# Study notes: a minibinder for an NlpC/P60 domain-containing protein

The target is an NlpC/P60 domain-containing protein from Alphaproteobacteria, possibly one domain of it.

Target sequence: MHWATPYIGQPWSKHGQGPEAWNCWSFFRHVQQAHFEVETPMVPYADDLLVLARLFRDHQERGHWQPVTAYRDGDGVMMRTARYPIHVGVWLEVDGGRVLHCAAGSGVVCQSRRDLAANGWRIDGVYRHRGATS
Starting binder, 78 residues: FDEPLDEEEARLVLWMAAQQGDREEIRRTIERLRRFLRAQFAAEEGPEAAQGRTDEVMDNAIREVAEDFPELNLEAFR

Structure prediction before any mutation:
Amino acid sequence: MHWATPYIGQPWSKHGQGPEAWNCWSFFRHVQQAHFEVETPMVPYADDLLVLARLFRDHQERGHWQPVTAYRDGDGVMMRTARYPIHVGVWLEVDGGRVLHCAAGSGVVCQSRRDLAANGWRIDGVYRHRGATS
Amino acid sequence: FDEPLDEEEARLVLWMAAQQGDREEIRRTIERLRRFLRAQFAAEEGPEAAQGRTDEVMDNAIREVAEDFPELNLEAFR
Repeated sequence: MHWATPYIGQPWSKHGQGPEAWNCWSFFRHVQQAHFEVETPMVPYADDLLVLARLFRDHQERGHWQPVTAYRDGDGVMMRTARYPIHVGVWLEVDGGRVLHCAAGSGVVCQSRRDLAANGWRIDGVYRHRGATS
Repeated sequence: FDEPLDEEEARLVLWMAAQQGDREEIRRTIERLRRFLRAQFAAEEGPEAAQGRTDEVMDNAIREVAEDFPELNLEAFR
């Protein structure tokens, strides 16, 4: 049983910081910390998407994340829909590749590229932590 | 705005206004973005470049956000 399985279906909450409920940022942070030993700063909730985008950019740069084109377990996936123009998930090497993420309306899901596209998600970029081992 | 904006950030500010669906708020947001970017590019690249750079960023932002909200006819705000 994959370590991600117990998370599936856990609820989304705008202010969720775990373990009872998550937003996309707190879930991403938890997964990176718990399963990939990557420390990421807490991203406090803000209603202003500009503030959130800047926090994520600053922490990616300070956290030594670099863009990649060949995806591996633990890579950060930036993605968007019309409803959620900034969103983050974790790439997992399961069943040909899936993205583990927590979104409003679904909670924690683990979706193939086909599932993401069917739900309107576009991947904006994939990033790897510089200190990560393959 | 308390830091310079890049093109993606300008798009996100416009996107947030578009999500609310209020055309007057969208217009005000575009006006605010243009004023801020004009001052920003004047400081960064000189006053002669400011209008052209501002127009480039706003045209791109409007085009991209219009794709997410076709019903709002965002091209009307150019």

Every structure and every verdict on binding here is computed from modelled interfaces; nothing has been measured in the laboratory.

1. What happens when the starting design takes three swaps: V to L at position 13 in helix 1, Q to D at position 20 in a loop, and D to Q at position 68 in helix 3? The variant underperforms in silico, and the starting design stays the current lead. There, V13 only grazes the target's L50, Q20 has no steady contact, and D68 packs on A82. The variant's placement is too uncertain for its new contacts to be read, so they can't explain the drop.

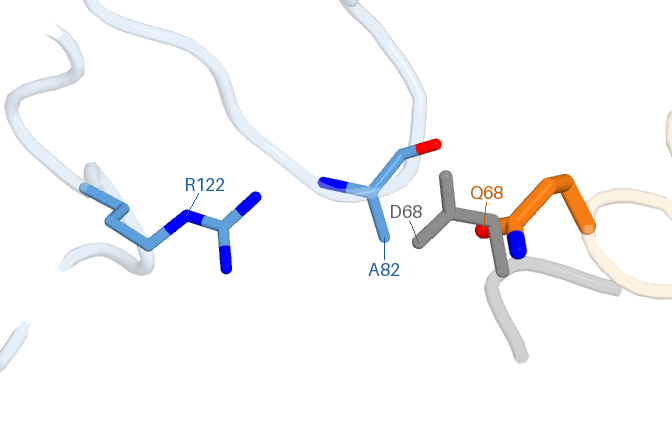
D to Q at position 68 in close-up, with the old side chain gray, the new one orange, and the target's A82 and R122 blue. In every panel, a dashed line is a polar contact in that particular model; the text counts only contacts that most of the models share.

2. What if V13 stays and only the other two swaps are made, Q to D at position 20 and D to Q at position 68? This variant performs about level with the current lead in silico, so the lead doesn't change. Its placement is again uncertain, and the contacts say little. The comparison with the previous variant is more useful: the only difference is L at position 13, which hints that L carries a cost in this setting.

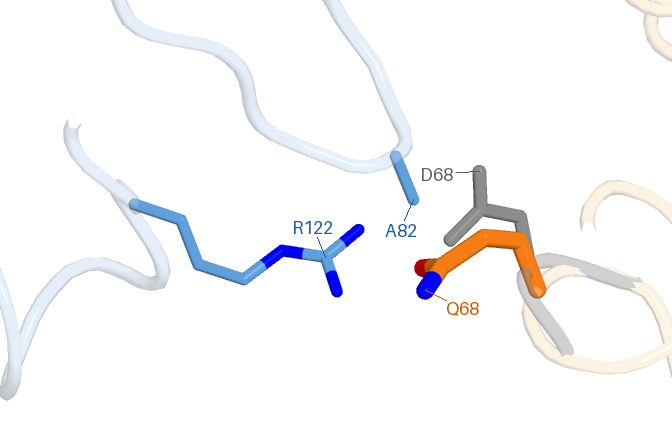
D to Q at position 68, with the variant laid onto the earlier design's pose, near the target's A82 and R122.

3. Does the starting design gain or lose from M to G at position 16 in helix 1, E to D at position 25 in helix 2, and D to Q at position 68? The variant outperforms it by a wide margin in silico and becomes the current lead. M16 packs on the target's D48 and L49, while G16 barely reaches L49. Position 25 has no steady contact before or after. Q68 still packs on A82 and adds a hydrogen bond from its backbone to R83. Nearby, L12 now packs on L49, and the side chains of W15 and Q19 bond to R83's backbone. Losing the bulky M may make room for these neighbours, though the three swaps aren't separated.

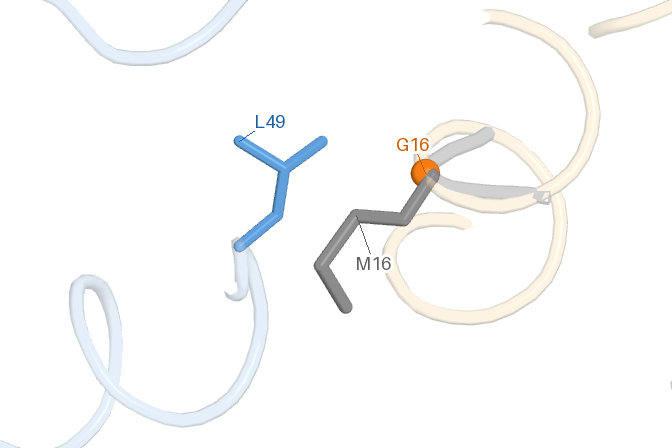
M to G at position 16, with the old binder laid onto the new pose, beside the target's L49.

4. How does the current lead respond to F to I at position 1 and F to L at position 69, both in loops? It is far better without them: the variant underperforms heavily in silico and is dropped. F1 packs on the target's L50, whereas I1 only brushes R54. L69 packs on R83 just as F69 does. Elsewhere E9 gains packing on R54, but L12 loses L49, Q19 loses its bond to R83's backbone, and Q68 loses A82. The smaller, non-aromatic I may cover L50 less well.

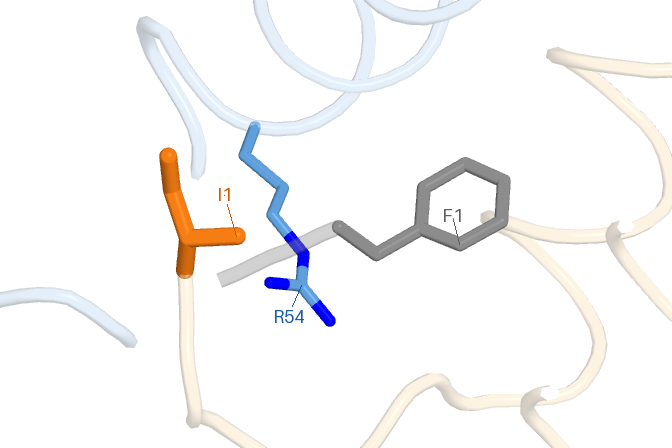
F to I at position 1, with the old binder laid onto the new pose, near the target's R54.

5. And if F to I at position 1 comes instead with V to L at position 13 and Q to D at position 20? Again the variant underperforms by a wide margin in silico, and the current lead stands. I1 has no steady contact, L13 packs on the target's L50 as V13 does, and D20 keeps Q20's packing on K14 while adding a salt bridge to it. The new charge pair evidently doesn't rescue the variant. Position 1 is the swap shared with the previous variant, so suspicion falls there, without proof.

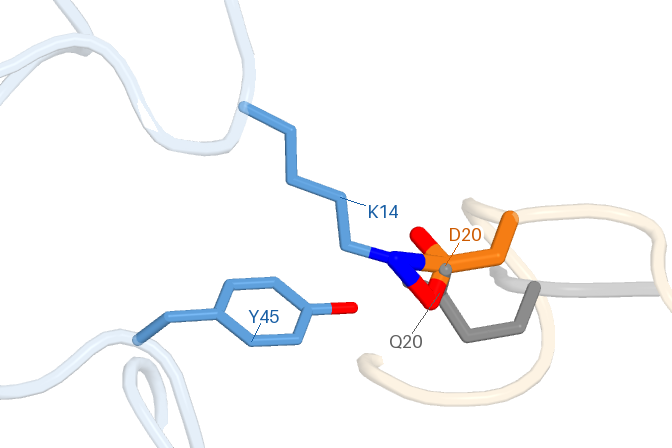
Q to D at position 20 in close-up, with the target's K14 and Y45.

6. Can larger or greasier side chains help, with P to W at position 4 in a loop, Q to I at position 19 in helix 1, and Q to W at position 20? In silico this variant falls far short of the current lead, which is kept. In the lead, P4's backbone bonds to the target's R54, Q19's side chain bonds to R83's backbone, and Q20 packs on K14. The new contacts can't be read with confidence. I has no polar side chain, so Q19's bond would probably be lost, but no single swap can be blamed.

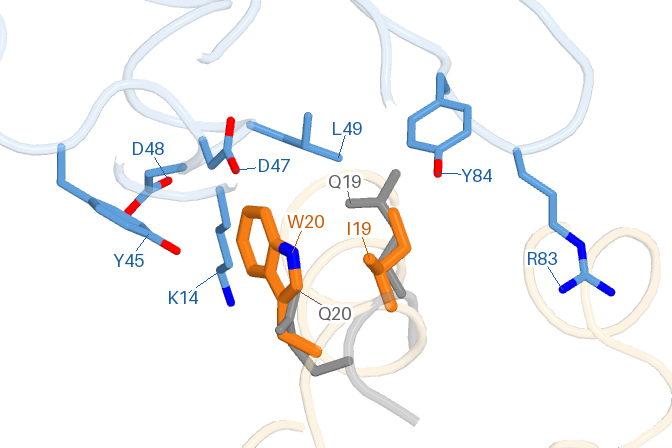
Q to W at position 20 and Q to I at position 19, laid onto the earlier design's pose, near the target's K14, Y45, D47, D48, L49, R83 and Y84.

7. What follows from E to Y at position 3 and L to I at position 5, both in a loop, with E to N at position 9 in helix 1? The variant underperforms severely in silico, leaving the current lead in place. E3 just touches the target's R54, L5 packs on L50, and E9 packs on L50 while forming salt bridges with R54 and R57. The model doesn't settle on a clear arrangement for the replacements. N carries no charge, so it can't keep E9's salt bridges, a likely part of the loss.

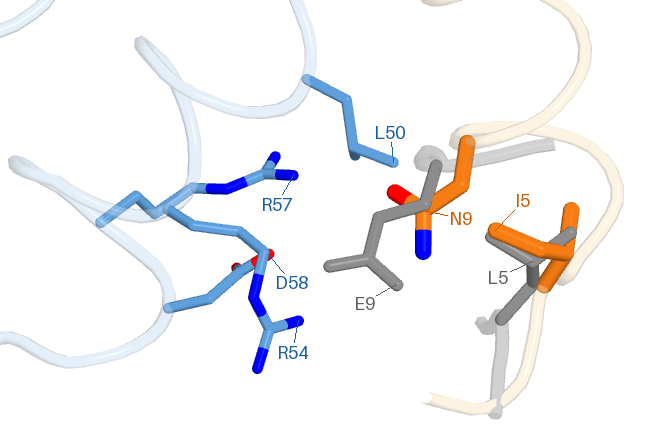
E to N at position 9 and L to I at position 5 in close-up, with the target's L50, R54, R57 and D58.

8. Both of these swaps have been seen before in other company: what do Q to D at position 20 and F to L at position 69 do together? The pair outperforms the current lead in silico and replaces it. D20 packs on the target's W12 and K14 and forms a salt bridge with K14, where Q20 only packed on K14. L69 holds the packing on R83. W15 also gains Y84, A17's backbone bonds to K14, and D25 bonds to Y45, while L12, Q19 and Q68 lose contacts with L49, R83's backbone and A82. A negative D plausibly suits the positive K14 better than a neutral Q.

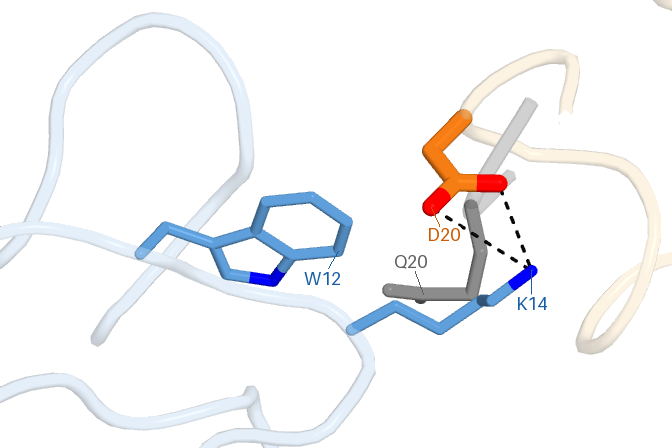
Q to D at position 20, with the old binder laid onto the new pose, beside the target's W12 and K14.

9. Is Y as good as F at position 1, when tried with Q to D at position 68 and L to H at position 69? The variant underperforms in silico, and the current lead remains. Y1 still packs on the target's L50, so position 1 isn't the obvious problem. D68 barely touches R83 and no longer reaches A82 or P85, and H69 loses L69's packing on R83. Salt bridges from D2 to R54 and from E9 to R57 also vanish. H is more polar than L, which may make it a poorer packing partner here.

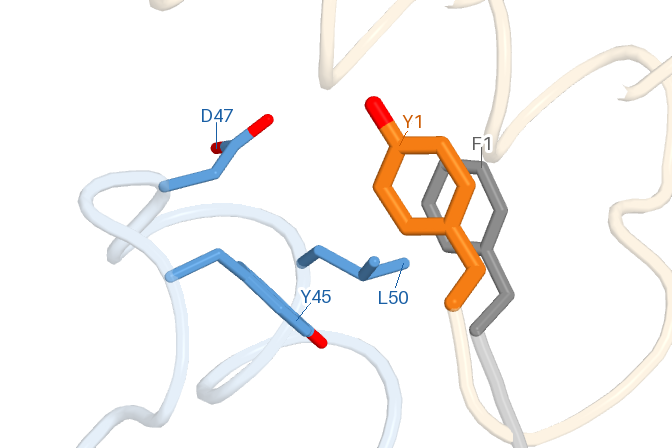
F to Y at position 1 in close-up, with the target's Y45, D47 and L50.

10. What do V to L at position 13, R to E at position 28 in helix 2, and E to I at position 64 in helix 3 add? The variant outperforms the current lead in silico and takes its place. L13 packs on the target's L50, as V13 did, and positions 28 and 64 have no steady contact before or after. The listed contacts therefore don't explain the gain. L at position 13 was in two losing variants earlier, so its effect seems to depend on its surroundings.

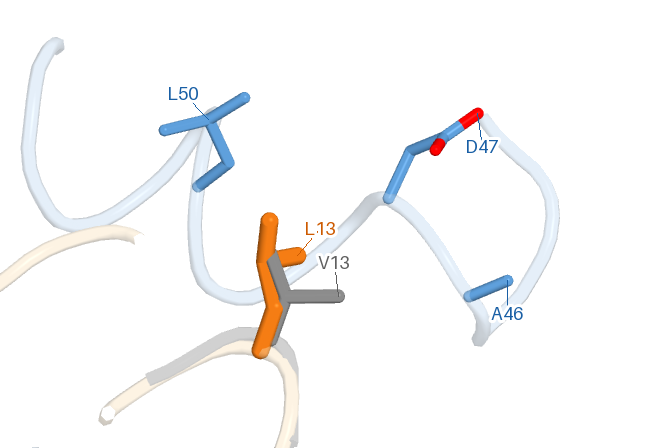
V to L at position 13 in close-up, with the target's A46, D47 and L50.

11. Can the current lead absorb E to K at position 3, E to I at position 9, and R to P at position 32 in helix 2? No: the variant underperforms by a wide margin in silico and isn't adopted. E3 forms a salt bridge with the target's R54, E9 pairs with R54 and R57 while packing on L50, and R32 pairs with D47. The variant's own contacts are unclear, but none of the three replacements can keep the original charge pairing.

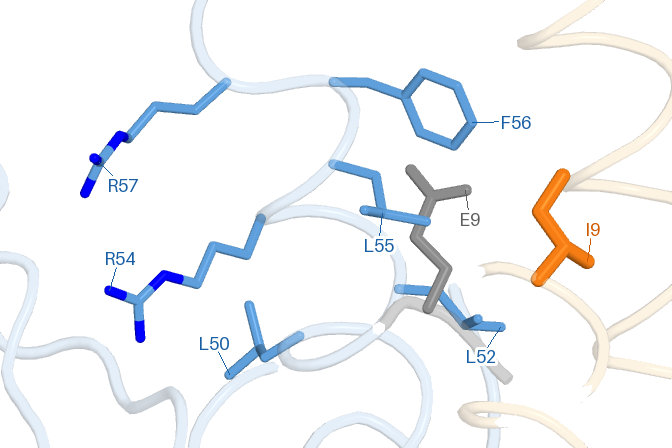
E to I at position 9 in close-up, with the target's L50, L52, R54, L55, F56 and R57.

12. Are milder changes safer, such as E to Q at position 3, P to G at position 4, and E to Q at position 71 in a loop? They aren't in this combination, which trails the current lead badly in silico, so the lead is kept. E3 pairs with the target's R54, P4's backbone bonds to R54, and E71 pairs with R83. No trustworthy placement shows what replaces them. Q is close to E in size but neutral, so both salt bridges should go.

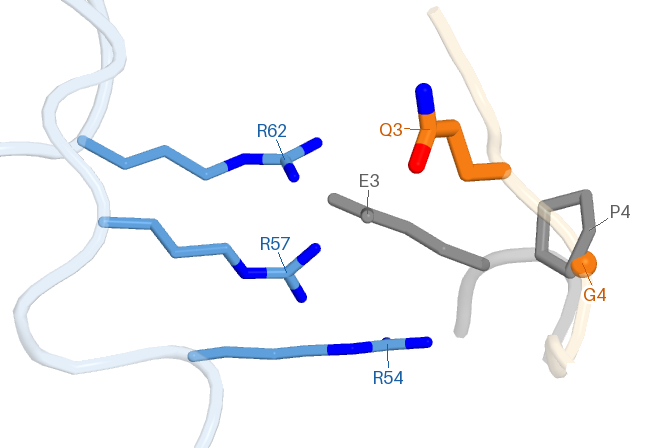
E to Q at position 3 and P to G at position 4, laid onto the earlier design's pose, near the target's R54, R57 and R62.

13. Would a new negative charge near R83 help, with Q to E at position 68, alongside E to R at position 31 in helix 2 and L to F at position 69? In silico the variant lands far below the current lead, which doesn't change. Yet E68 packs on the target's A82 and R83 and gains a salt bridge and a backbone hydrogen bond to R83. F69 still packs on R83, and position 31 touches nothing steadily. Q19 and E3 gain contacts too, but F1 loses L50, L12 loses P85, and W15 loses Y84. The added charge pair may not repay that lost hydrophobic packing.

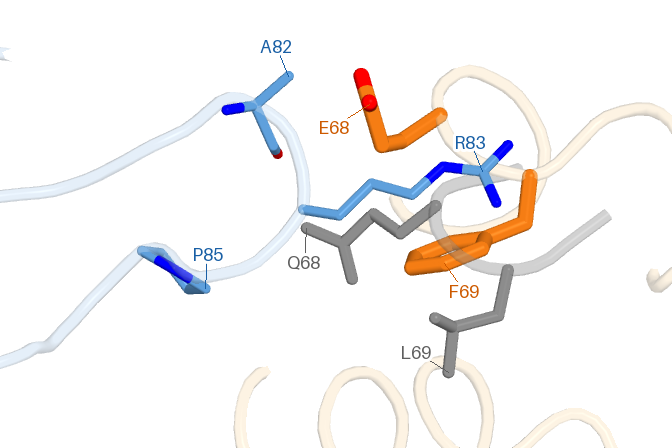
Q to E at position 68 and L to F at position 69 in close-up, with the target's A82, R83 and P85.

14. How do E to G at position 9, L to E at position 13, and E to R at position 71 fare together? The variant underperforms drastically in silico, and the current lead holds. E9 pairs with the target's R54 and R57, L13 packs on L50, and E71 pairs with R83. The new contacts can't be resolved. R71 would bring positive charge towards the positive R83, a likely penalty, but the swaps can't be ranked against one another.

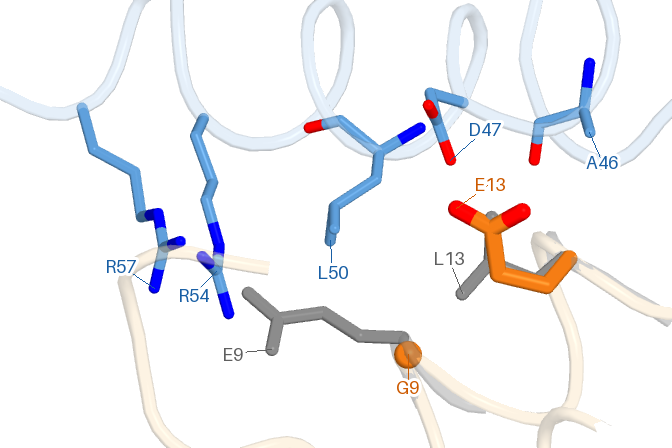
E to G at position 9 and L to E at position 13, laid onto the earlier design's pose, near the target's A46, D47, L50, R54 and R57.

15. If the charge stays the same, does length matter, with D to E at position 25 and L to F at position 69? The variant does far worse than the current lead in silico and is set aside. D25 packs on the target's K14 and Y45, pairs with K14, and bonds to H15 and Y45. E25 keeps only the K14 salt bridge and the H15 bond, and D20 loses W12. F69 still packs on R83. The longer E may fit this spot less well, though the second swap leaves that open.

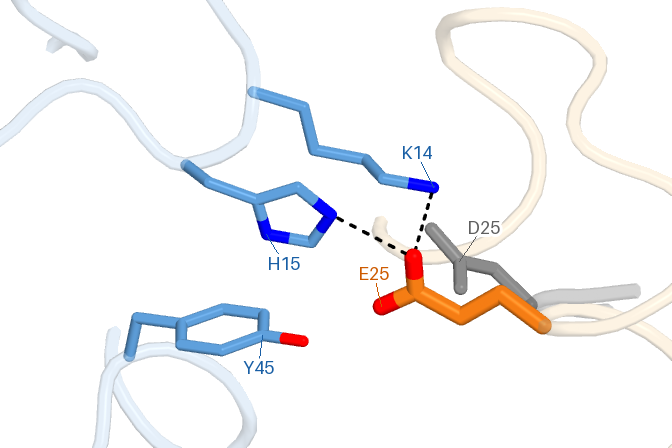
D to E at position 25 in close-up, with the target's K14, H15 and Y45.

16. What about three close relatives: E to Q at position 9, W to Y at position 15 in helix 1, and D to E at position 20? Similarity doesn't save them, as the variant underperforms the current lead by a wide margin in silico. W15 packs on the target's L49, Y84 and P85 and bonds to R83's backbone, E9 pairs with R54 and R57, and D20 packs on W12 and K14 and pairs with K14. The replacements have no dependable placement. Y is aromatic but smaller than W, so it may fill less of this surface.

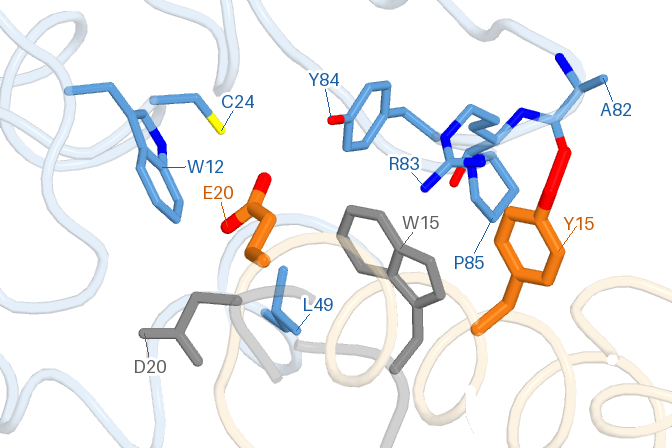
W to Y at position 15 and D to E at position 20 in close-up, with the target's W12, C24, L49, A82, R83, Y84 and P85.

17. Does helix 1 tolerate E to R at position 9, L to F at position 12, and A to S at position 17? Not as a set: in silico the variant is far weaker than the current lead, which continues. E9 pairs with the target's R54 and R57, L12 packs on P85 and I86, and A17's backbone bonds to K14. What the new residues touch remains uncertain. R9 would set positive charge near two positive residues, a probable source of repulsion.

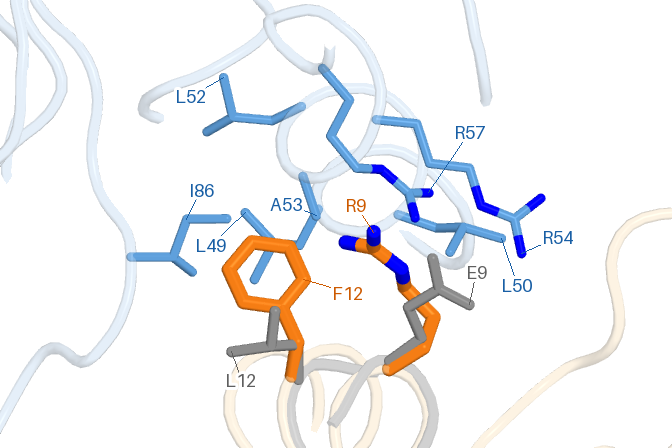
L to F at position 12 and E to R at position 9, laid onto the earlier design's pose, near the target's L49, L50, L52, A53, R54, R57 and I86.

18. What if positive residues enter the first loop, P to K at position 4 and D to R at position 6, along with A to I at position 17? The variant underperforms very heavily in silico, so the current lead carries on. The backbones of P4 and A17 bond to the target's R54 and K14, and D6 lightly touches R57. None of the replacement contacts can be read reliably. Two added positive charges near R54 and R57 are likely to be unfavourable.

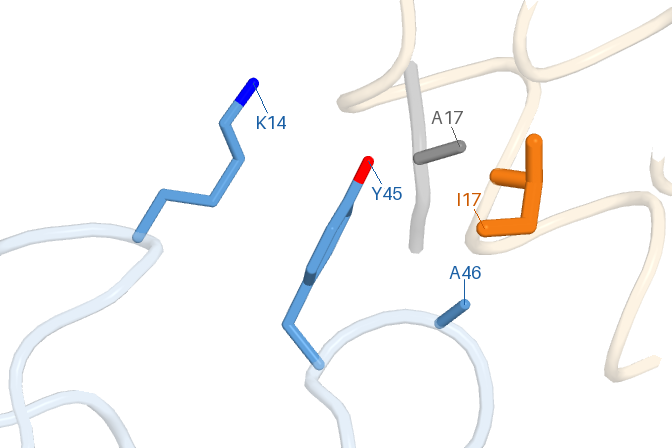
A to I at position 17 in close-up, with the target's K14, Y45 and A46.

19. Can position 13 take a larger ring, L to F, while position 69 goes from L to K? The pair underperforms the current lead by a wide margin in silico and is rejected. L13 packs on the target's L50, but F13 packs on A46 and D47 instead. L69 packs on R83, whereas K69 places a like charge close to it. That repulsion is a plausible cost, as is the lost L50 contact, and the two aren't separated.

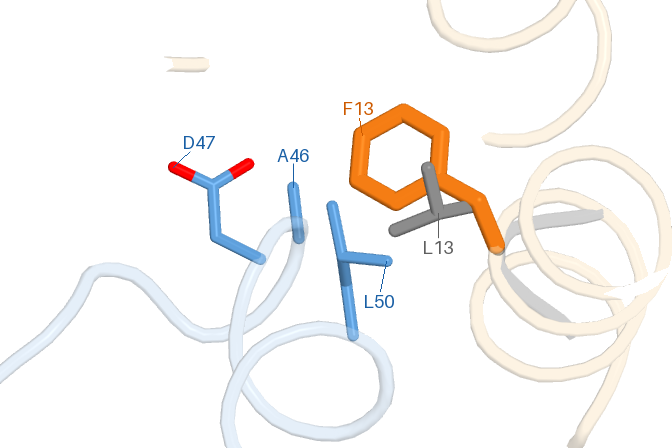
L to F at position 13 in close-up, with the target's A46, D47 and L50.

The best design overall is the variant from question 10, which far outperforms the starting design in silico: FDEPLDEEEARLLLWGAAQDGDREDIRETIERLRRFLRAQFAAEEGPEAAQGRTDEVMDNAIRIVAEQLPELNLEAFR

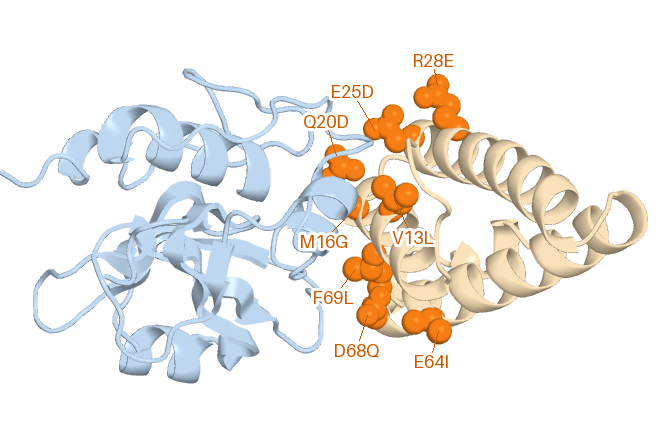
The whole final complex, with the target pale blue, the binder pale orange, and the side chains that differ from the start as orange spheres.

What does this target want from a binder? The predictions favor a greasy face on helix 1 and the loop before it. F1, L5 and L13 pack on the target's L50, L12 on P85 and I86, and W15 on L49, Y84 and P85. Position 1 seems to want an aromatic ring, since both variants with I lose the L50 contact while Y keeps it. At position 16, G appears in the largest single gain, but never alone.

Around that face, charge should oppose charge. E3 and E9 suit the target's R54 and R57, E71 suits R83, and R32 suits D47. D20 and D25 suit K14, and replacing either with the longer E fails, though always with other swaps. Position 69 packs on R83 as L or F, but not as H or K. The backbone bonds at P4 and A17 are also worth protecting.

The predictions advise against positive side chains facing R54, R57 or R83, and against neutral replacements for the paired acids. An extra salt bridge is no guarantee, as E68 shows. Most swaps were tested in groups, so these are leads to test one at a time.